An antibody Fv against the HPr family phosphocarrier protein of Bacillus mesophilus

The binder covered a target surface where two helices present a hydrophobic patch, bordered by a short loop and a strand bearing charged and polar side chains. All structures and outcomes here were computed rather than measured, so the binding effects may be mistaken.

Target: MKSGRINAKDMVTIVQTANNFKSSIVLHVENKIVDVKSFLGLTVSLLSKSSPYKLEVHGDDEEVAKKEMKEAFKEYGIEVEV

Starting Fv, numbered sequentially along each chain: VH: QVQLQESGPGLVKPSETLSLTCTVSGGSISNYRYSWGWIRQPPGKGLEWIGSIFSNEKTLYNPSLKSRVTISVDTSKNQFSLKMNSMTAADTAVYYCARGHLLRVIGPKNIETLVIDYWGQGTLVTVSS VL: QSALTQPPSVSGAPGQRVAISCTGSSANIGAGMGVHWYQQLPRTAPKLLIYGNSNRASGVPDRFSGSQSGTSASLVITGLQPEDEADYFCQSIDVDLIAVVFGTGTKVTVL

Folding the sequences together gives this model.
């Protein structure tokens, strides 16, 4: 069974990955901003079918964070632009 | 300083729709770090989350109430609202509006998603014939 | 069938220590969701007491402390004062319900 849909447990994994980094990590969805470190905020935003998603990362560890977050979203079928 | 004020009727007849509004002052309802919610407390009982609306206007609802609840926002008035259909005596409660802060995690394995940092004073809604 | 269970009441004399448990599950506290605590004085709205398991909100005395372990959390009041007589609620997020969940509430009585 192939599904592009992300579930709540997948959201926990994405949020936990984001929380490994000190950088600010936000996602732009439908011209709105959501904190990727917020479980409910991220969950409510990714129930939308809109695309594209734009990831914004700022901080001392931002280059590692950008790479890891892009891969984390991709594991669940979500393509983000960095 | 953020302040929340509930307004709406205190008495609702069975089967009718409850309509409450929360006016927010001292801060913008559009800030993505916050969500805006409704919580109720039957007299002498515990707290029950009804639902929340986020800055992108998406909503999450308590699954047990979802079929009869609508939360909406009016950004031009800095207000958000609750509508709850098909009221019964079991819905008699104090209704609070609240601000949820989408706080940062404390430590790498703690996920803080929402803490309620401001509560309205509450408004009693009685469902009676 | 609250997702978070608390004892209905605890009591202590002034100066004593009381502890309030908040028992959750792997779907909420055990999933790494933060636990927050609210104090509700008689006939008032709740107010934030502890957030993120152990952080005191502004103006909260250090005799209030919070902790989390496994699927449970605890609020401890040391040096119990008469003004601490109130209802206390824990709160978290449940990832299966995708919902804010509150504990069943605990009345603290000062003897």

At the start, heavy-chain Phe54, Leu60 and Leu114 gathered around target Leu40, while light-chain Met33, Ile93 and Val95 lay against target Phe39. Each trial was compared with the incumbent, the best design up to that point.

The first trial made heavy-chain Phe54→Arg/Arg104→Trp, and predicted binding was reduced. Phe54 had covered target Leu40, Gly41 and Val44, while Arg104 sat near the like charge of target Lys37. The variant could not be placed reliably. Putting a charge on the hydrophobic patch may have outweighed any relief of repulsion, though neither substitution was tested alone.

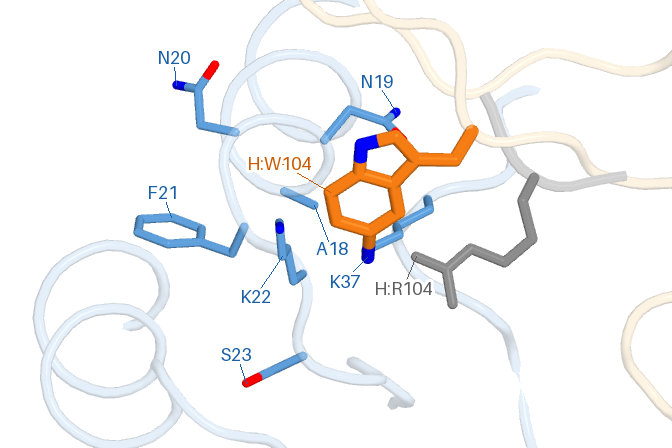
Heavy-chain Arg104→Trp near target Asn19, Lys22 and Lys37, with the old side chain gray, the new one orange and target residues blue. Each close-up shows one of several predicted models, with close polar atoms joined by dashes; the text follows the consensus of the predictions, so the two can differ.

Heavy-chain Val105→Ala/Leu114→Ile also reduced predicted binding. Val105 had no stable target contact, whereas Leu114 rested on target Leu40. Isoleucine branches closer to the backbone and may have fitted poorly there, but the modelled complex was too uncertain to tell.

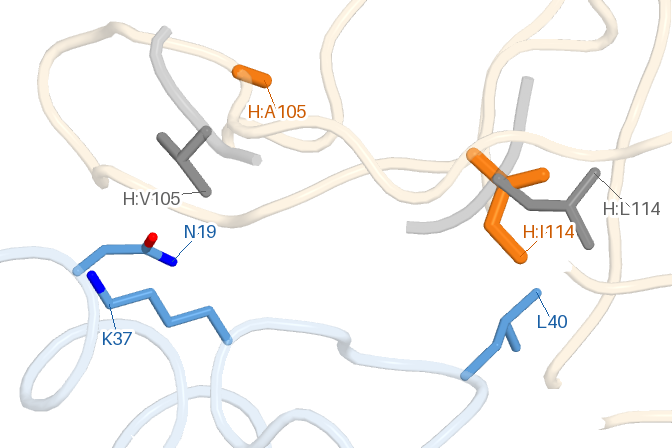
Heavy-chain Val105→Ala/Leu114→Ile with target Asn19, Lys37 and Leu40.

With heavy-chain Lys58→Ser/Val105→Ile, predicted binding was essentially unchanged. Serine kept lysine's contact with target Val44 but no longer reached target Ser48, and Ile105 made no lasting contact. Small gains and losses elsewhere may have balanced, and the starting design stayed.

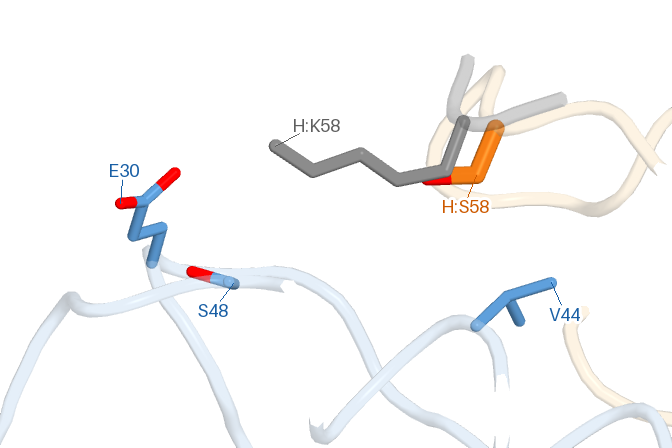
Heavy-chain Lys58→Ser with target Glu30, Val44 and Ser48.

Heavy-chain Gly107→Ser improved predicted binding and became the incumbent. Neither residue held a contact with the target. Elsewhere, heavy-chain Tyr32 reached target Asp35, and light-chain Asp96 formed a salt bridge with target Lys9. Serine is less flexible than glycine and may have steadied CDR-H3, the third heavy-chain binding loop, but no direct contact explained the gain.

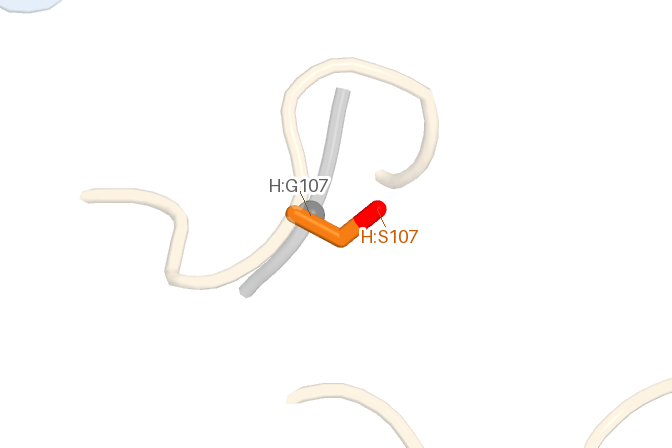
Heavy-chain Gly107→Ser, with no target residue close enough to draw.

Predicted binding was reduced by light-chain Ile93→Met. Methionine touched target Phe39 and Leu40 just as isoleucine had, while heavy-chain Asn56 lost its hydrogen bond to target Ser45. The compact, branched side chain may have filled this space better than a flexible one.

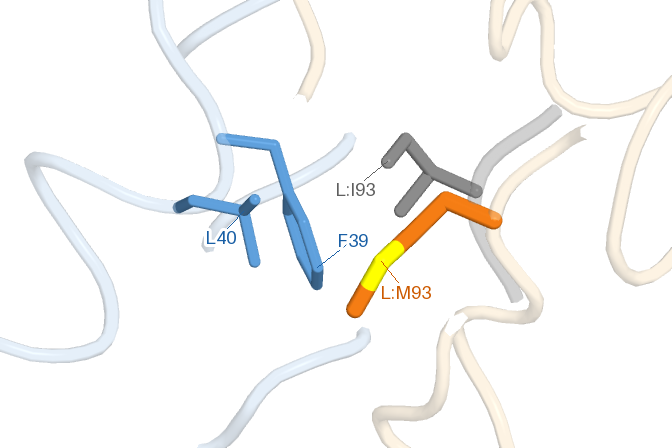
Light-chain Ile93→Met against target Phe39 and Leu40.

The next trial combined heavy-chain Ile111→Leu with light-chain Ile93→Tyr and reduced predicted binding. Ile111 had lain on target Val15 and Gln16, and Ile93 on target Phe39 and Leu40. No dependable binding arrangement emerged. Tyrosine may have crowded the patch, although the leucine could also have contributed.

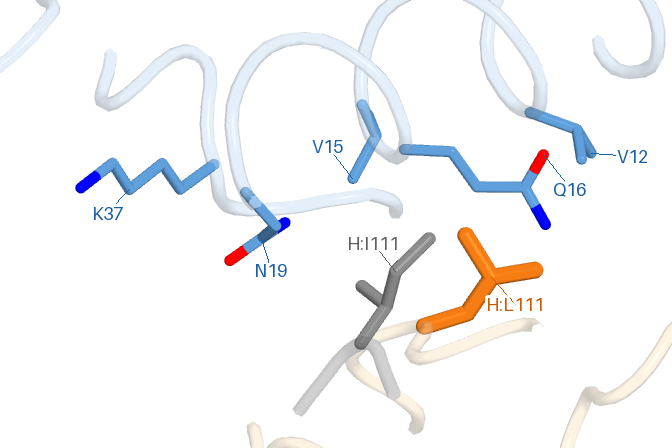
Heavy-chain Ile111→Leu with target Val15, Gln16 and Asn19.

Heavy-chain Val105→Ile, now tried alone, reduced predicted binding. Valine only grazed target Asn19, yet with isoleucine the Fv's position became uncertain. So marginal a contact did not explain the loss, and the earlier neutral pairing suggested that this substitution's effect depended on context.

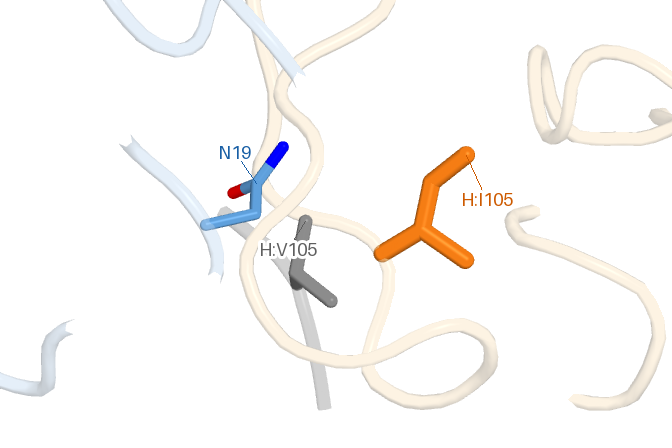
Heavy-chain Val105→Ile near target Asn19.

Light-chain Ile93→Trp sharply reduced predicted binding. Isoleucine's packing against target Phe39 and Leu40 gave way to a complex that could not be modelled with confidence. Together with methionine and tyrosine, this suggested a snug site with little tolerance for longer or bulkier side chains.

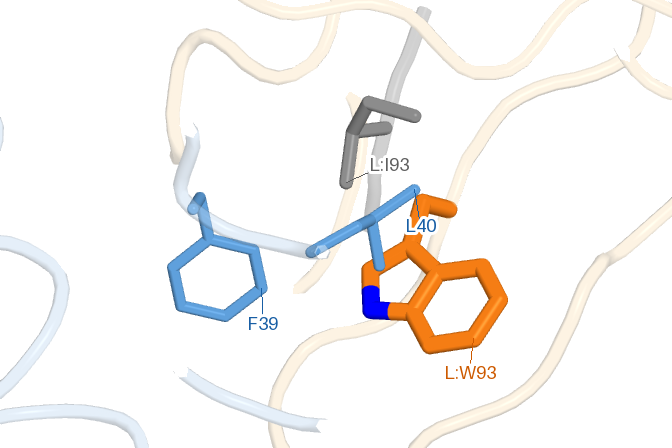
Light-chain Ile93→Trp beside target Phe39 and Leu40.

With heavy-chain Leu103→Ala, predicted binding was greatly improved, and the substitution was carried forward. Leucine had made no persistent contact, whereas alanine settled against target Lys37 and Ser38. Removing bulk probably let CDR-H3 approach this target loop more closely.

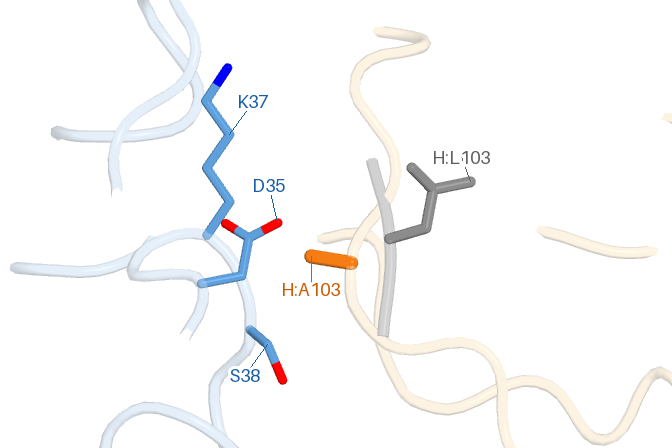
Heavy-chain Leu103→Ala with target Asp35, Lys37 and Ser38.

Next door, heavy-chain Leu102→Pro reduced predicted binding. Leucine's faint contact with target Ser38 disappeared, heavy-chain Ala103 left target Lys37 and Ser38, and heavy-chain Val105 also left that lysine. New salt bridges, from heavy-chain Arg33 to target Asp35 and heavy-chain Glu57 to target Lys32, did not compensate. Proline's constrained backbone may have reshaped the loop.

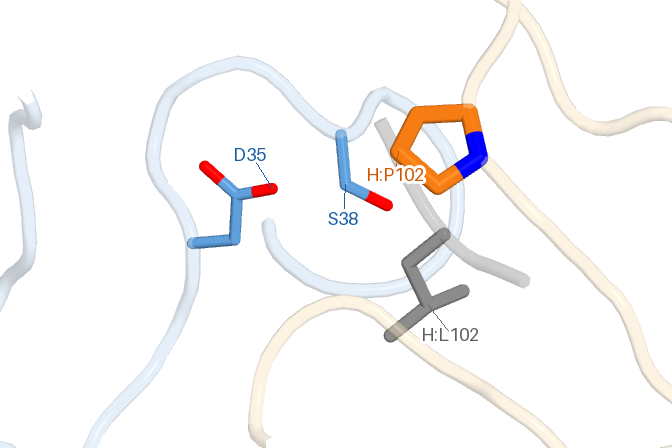
Heavy-chain Leu102→Pro near target Asp35 and Ser38.

Heavy-chain Ser55→Thr/Asn56→Gln reduced predicted binding too. Position 55 still only brushed target Lys32 and Ile33, while glutamine lay more loosely against that lysine than asparagine had. Heavy-chain Ala103 and Val105 again lost their contacts with the target loop, so the added bulk may have shifted the Fv.

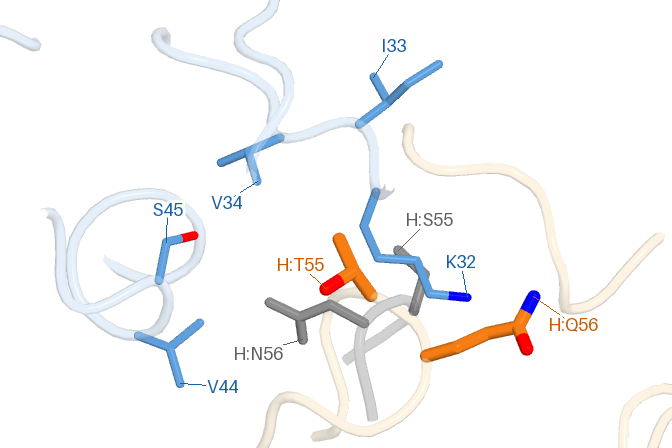
Heavy-chain Ser55→Thr/Asn56→Gln with target Lys32, Ile33 and Ser45.

Predicted binding was improved by heavy-chain Lys58→Arg/Leu114→Glu, which became the incumbent. Arginine kept the contact with target Val44 but came near the positive charge of target Lys49. Glutamate retained leucine's contact with target Leu40 and added hydrogen bonds to target Ser38 and the backbone of target Phe39 and Leu40. Backbone amides at the start of a helix suit a carboxylate, making this a plausible source of the gain, though the substitutions were not separated. Heavy-chain Arg33 also paired with target Asp35, and heavy-chain Leu102 spread onto target Asp35 and Lys37 as Ala103 and Val105 withdrew.

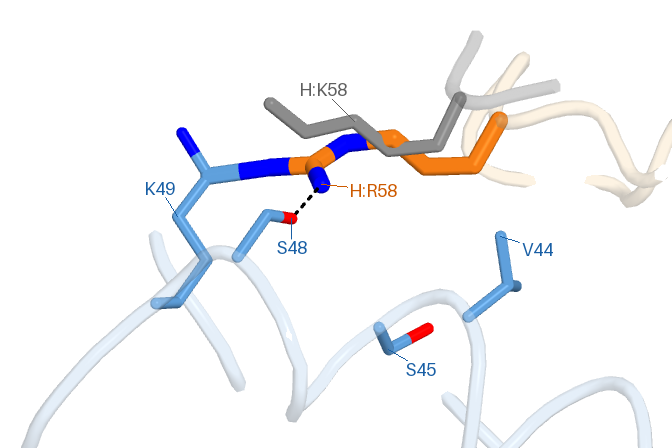
Heavy-chain Lys58→Arg with target Val44, Ser48 and Lys49.

Heavy-chain Asn56→Thr/Leu102→Arg reduced predicted binding. Threonine stayed against target Lys32 but lacked asparagine's hydrogen bond to target Ser45. Arginine kept leucine's contacts with target Asp35, Lys37 and Ser38 and formed a salt bridge to the aspartate, while heavy-chain Arg33 lost its own. The new charge apparently just replaced an existing partner.

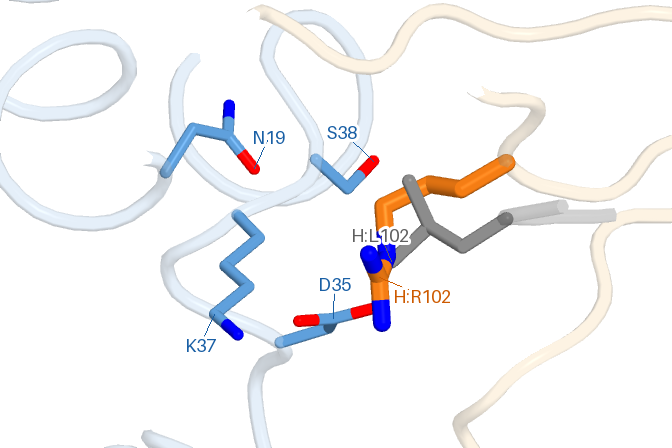
Heavy-chain Leu102→Arg with target Asp35, Lys37 and Ser38.

On its own, heavy-chain Leu102→Lys greatly reduced predicted binding. Lysine likewise took over target Asp35 from heavy-chain Arg33, and it gave up leucine's contact with target Ser38. Heavy-chain Glu114 also lost its hydrogen bond to the backbone of target Phe39. A cation beside target Lys37 seemed to disrupt more than its salt bridge repaid.

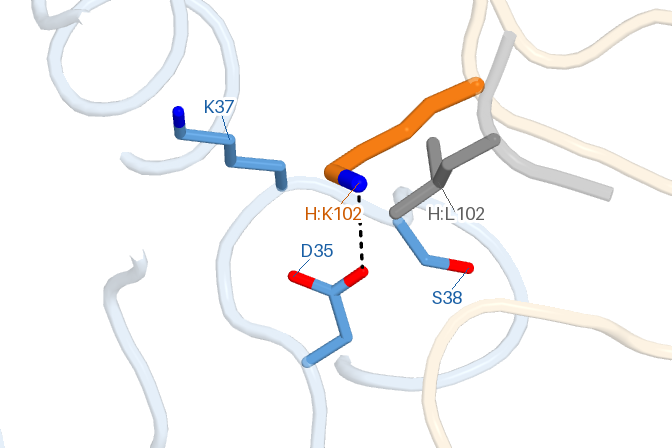
Heavy-chain Leu102→Lys with target Asp35, Lys37 and Ser38.

Light-chain Ala31→Tyr left predicted binding about unchanged and was not kept. Alanine's backbone hydrogen bond to target Gln16 was exchanged for tyrosine packing against target Lys9 and Val12, with contacts elsewhere both gained and lost. This edge appeared to accept a ring without rewarding it.

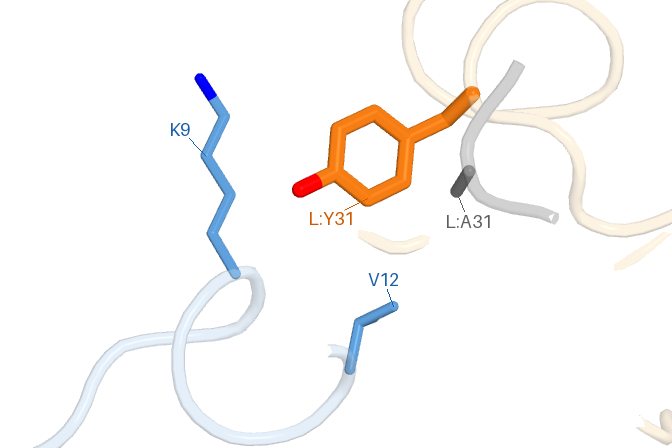
Light-chain Ala31→Tyr against target Lys9 and Val12.

When heavy-chain Glu114→Val was paired with light-chain Ile98→Leu, predicted binding was reduced. Valine lost glutamate's hydrogen bonds and packing around target Ser38 to Leu40. Leucine kept isoleucine's contact with target Thr43 but traded target Ala8 for Phe39. The result fitted a role for the carboxylate without isolating it.

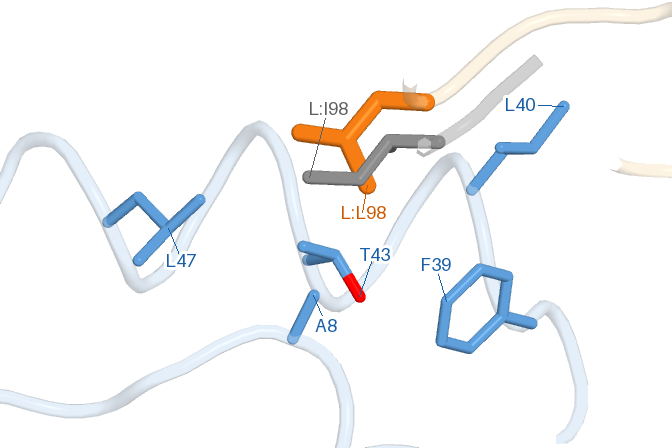
Light-chain Ile98→Leu with target Ala8, Phe39 and Thr43.

Heavy-chain Leu102→Gly/Asn110→Phe reduced predicted binding. Glycine only skimmed target Asp35, Lys37 and Ser38, where leucine had packed, and phenylalanine lost asparagine's slight contact with target Asn19. The salt bridge from heavy-chain Arg33 to target Asp35 also vanished. Leucine's bulk may have supported this region, though either substitution could have been responsible.

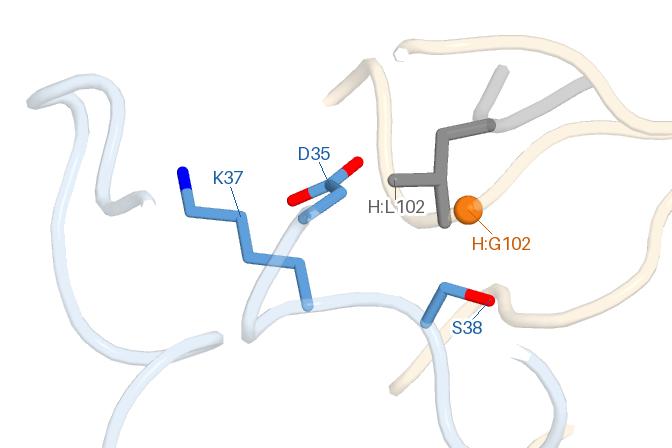
Heavy-chain Leu102→Gly with target Asp35, Lys37 and Ser38.

The best design overall carried heavy-chain Lys58→Arg/Leu103→Ala/Gly107→Ser/Leu114→Glu and the original light chain. Its predicted binding was greatly improved over the start, and its interface was modelled with confidence.

Final Fv: VH: QVQLQESGPGLVKPSETLSLTCTVSGGSISNYRYSWGWIRQPPGKGLEWIGSIFSNERTLYNPSLKSRVTISVDTSKNQFSLKMNSMTAADTAVYYCARGHLARVISPKNIETEVIDYWGQGTLVTVSS VL: QSALTQPPSVSGAPGQRVAISCTGSSANIGAGMGVHWYQQLPRTAPKLLIYGNSNRASGVPDRFSGSQSGTSASLVITGLQPEDEADYFCQSIDVDLIAVVFGTGTKVTVL

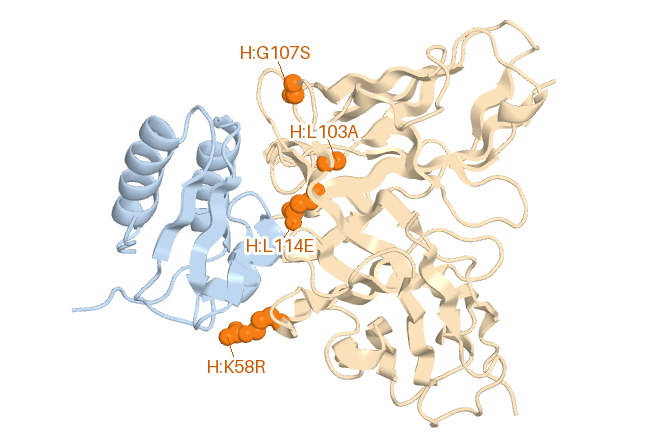
The whole final complex, with the target pale blue, the binder pale orange and side chains that differ from the start as orange spheres.

Against this target, the predictions favored hydrophobic cover for target Phe39, Leu40 and Val44, supplied by heavy-chain Phe54 and Leu60 and light-chain Met33, Ile93 and Val95. Around the target loop at Lys37 and Ser38, they favored uncharged leucine at heavy-chain 102, a small residue at 103 and, on evidence from paired substitutions, glutamate at 114 to meet the helix backbone. Serine was preferred to glycine at heavy-chain 107, away from the target. At the rim, the best model paired heavy-chain Arg33 with target Asp35, heavy-chain Asn56 with target Ser45, and light-chain Asp96 with target Lys9. The predictions argued against longer or aromatic side chains at light-chain 93 and against proline or positive charge at heavy-chain 102, even where a new salt bridge formed.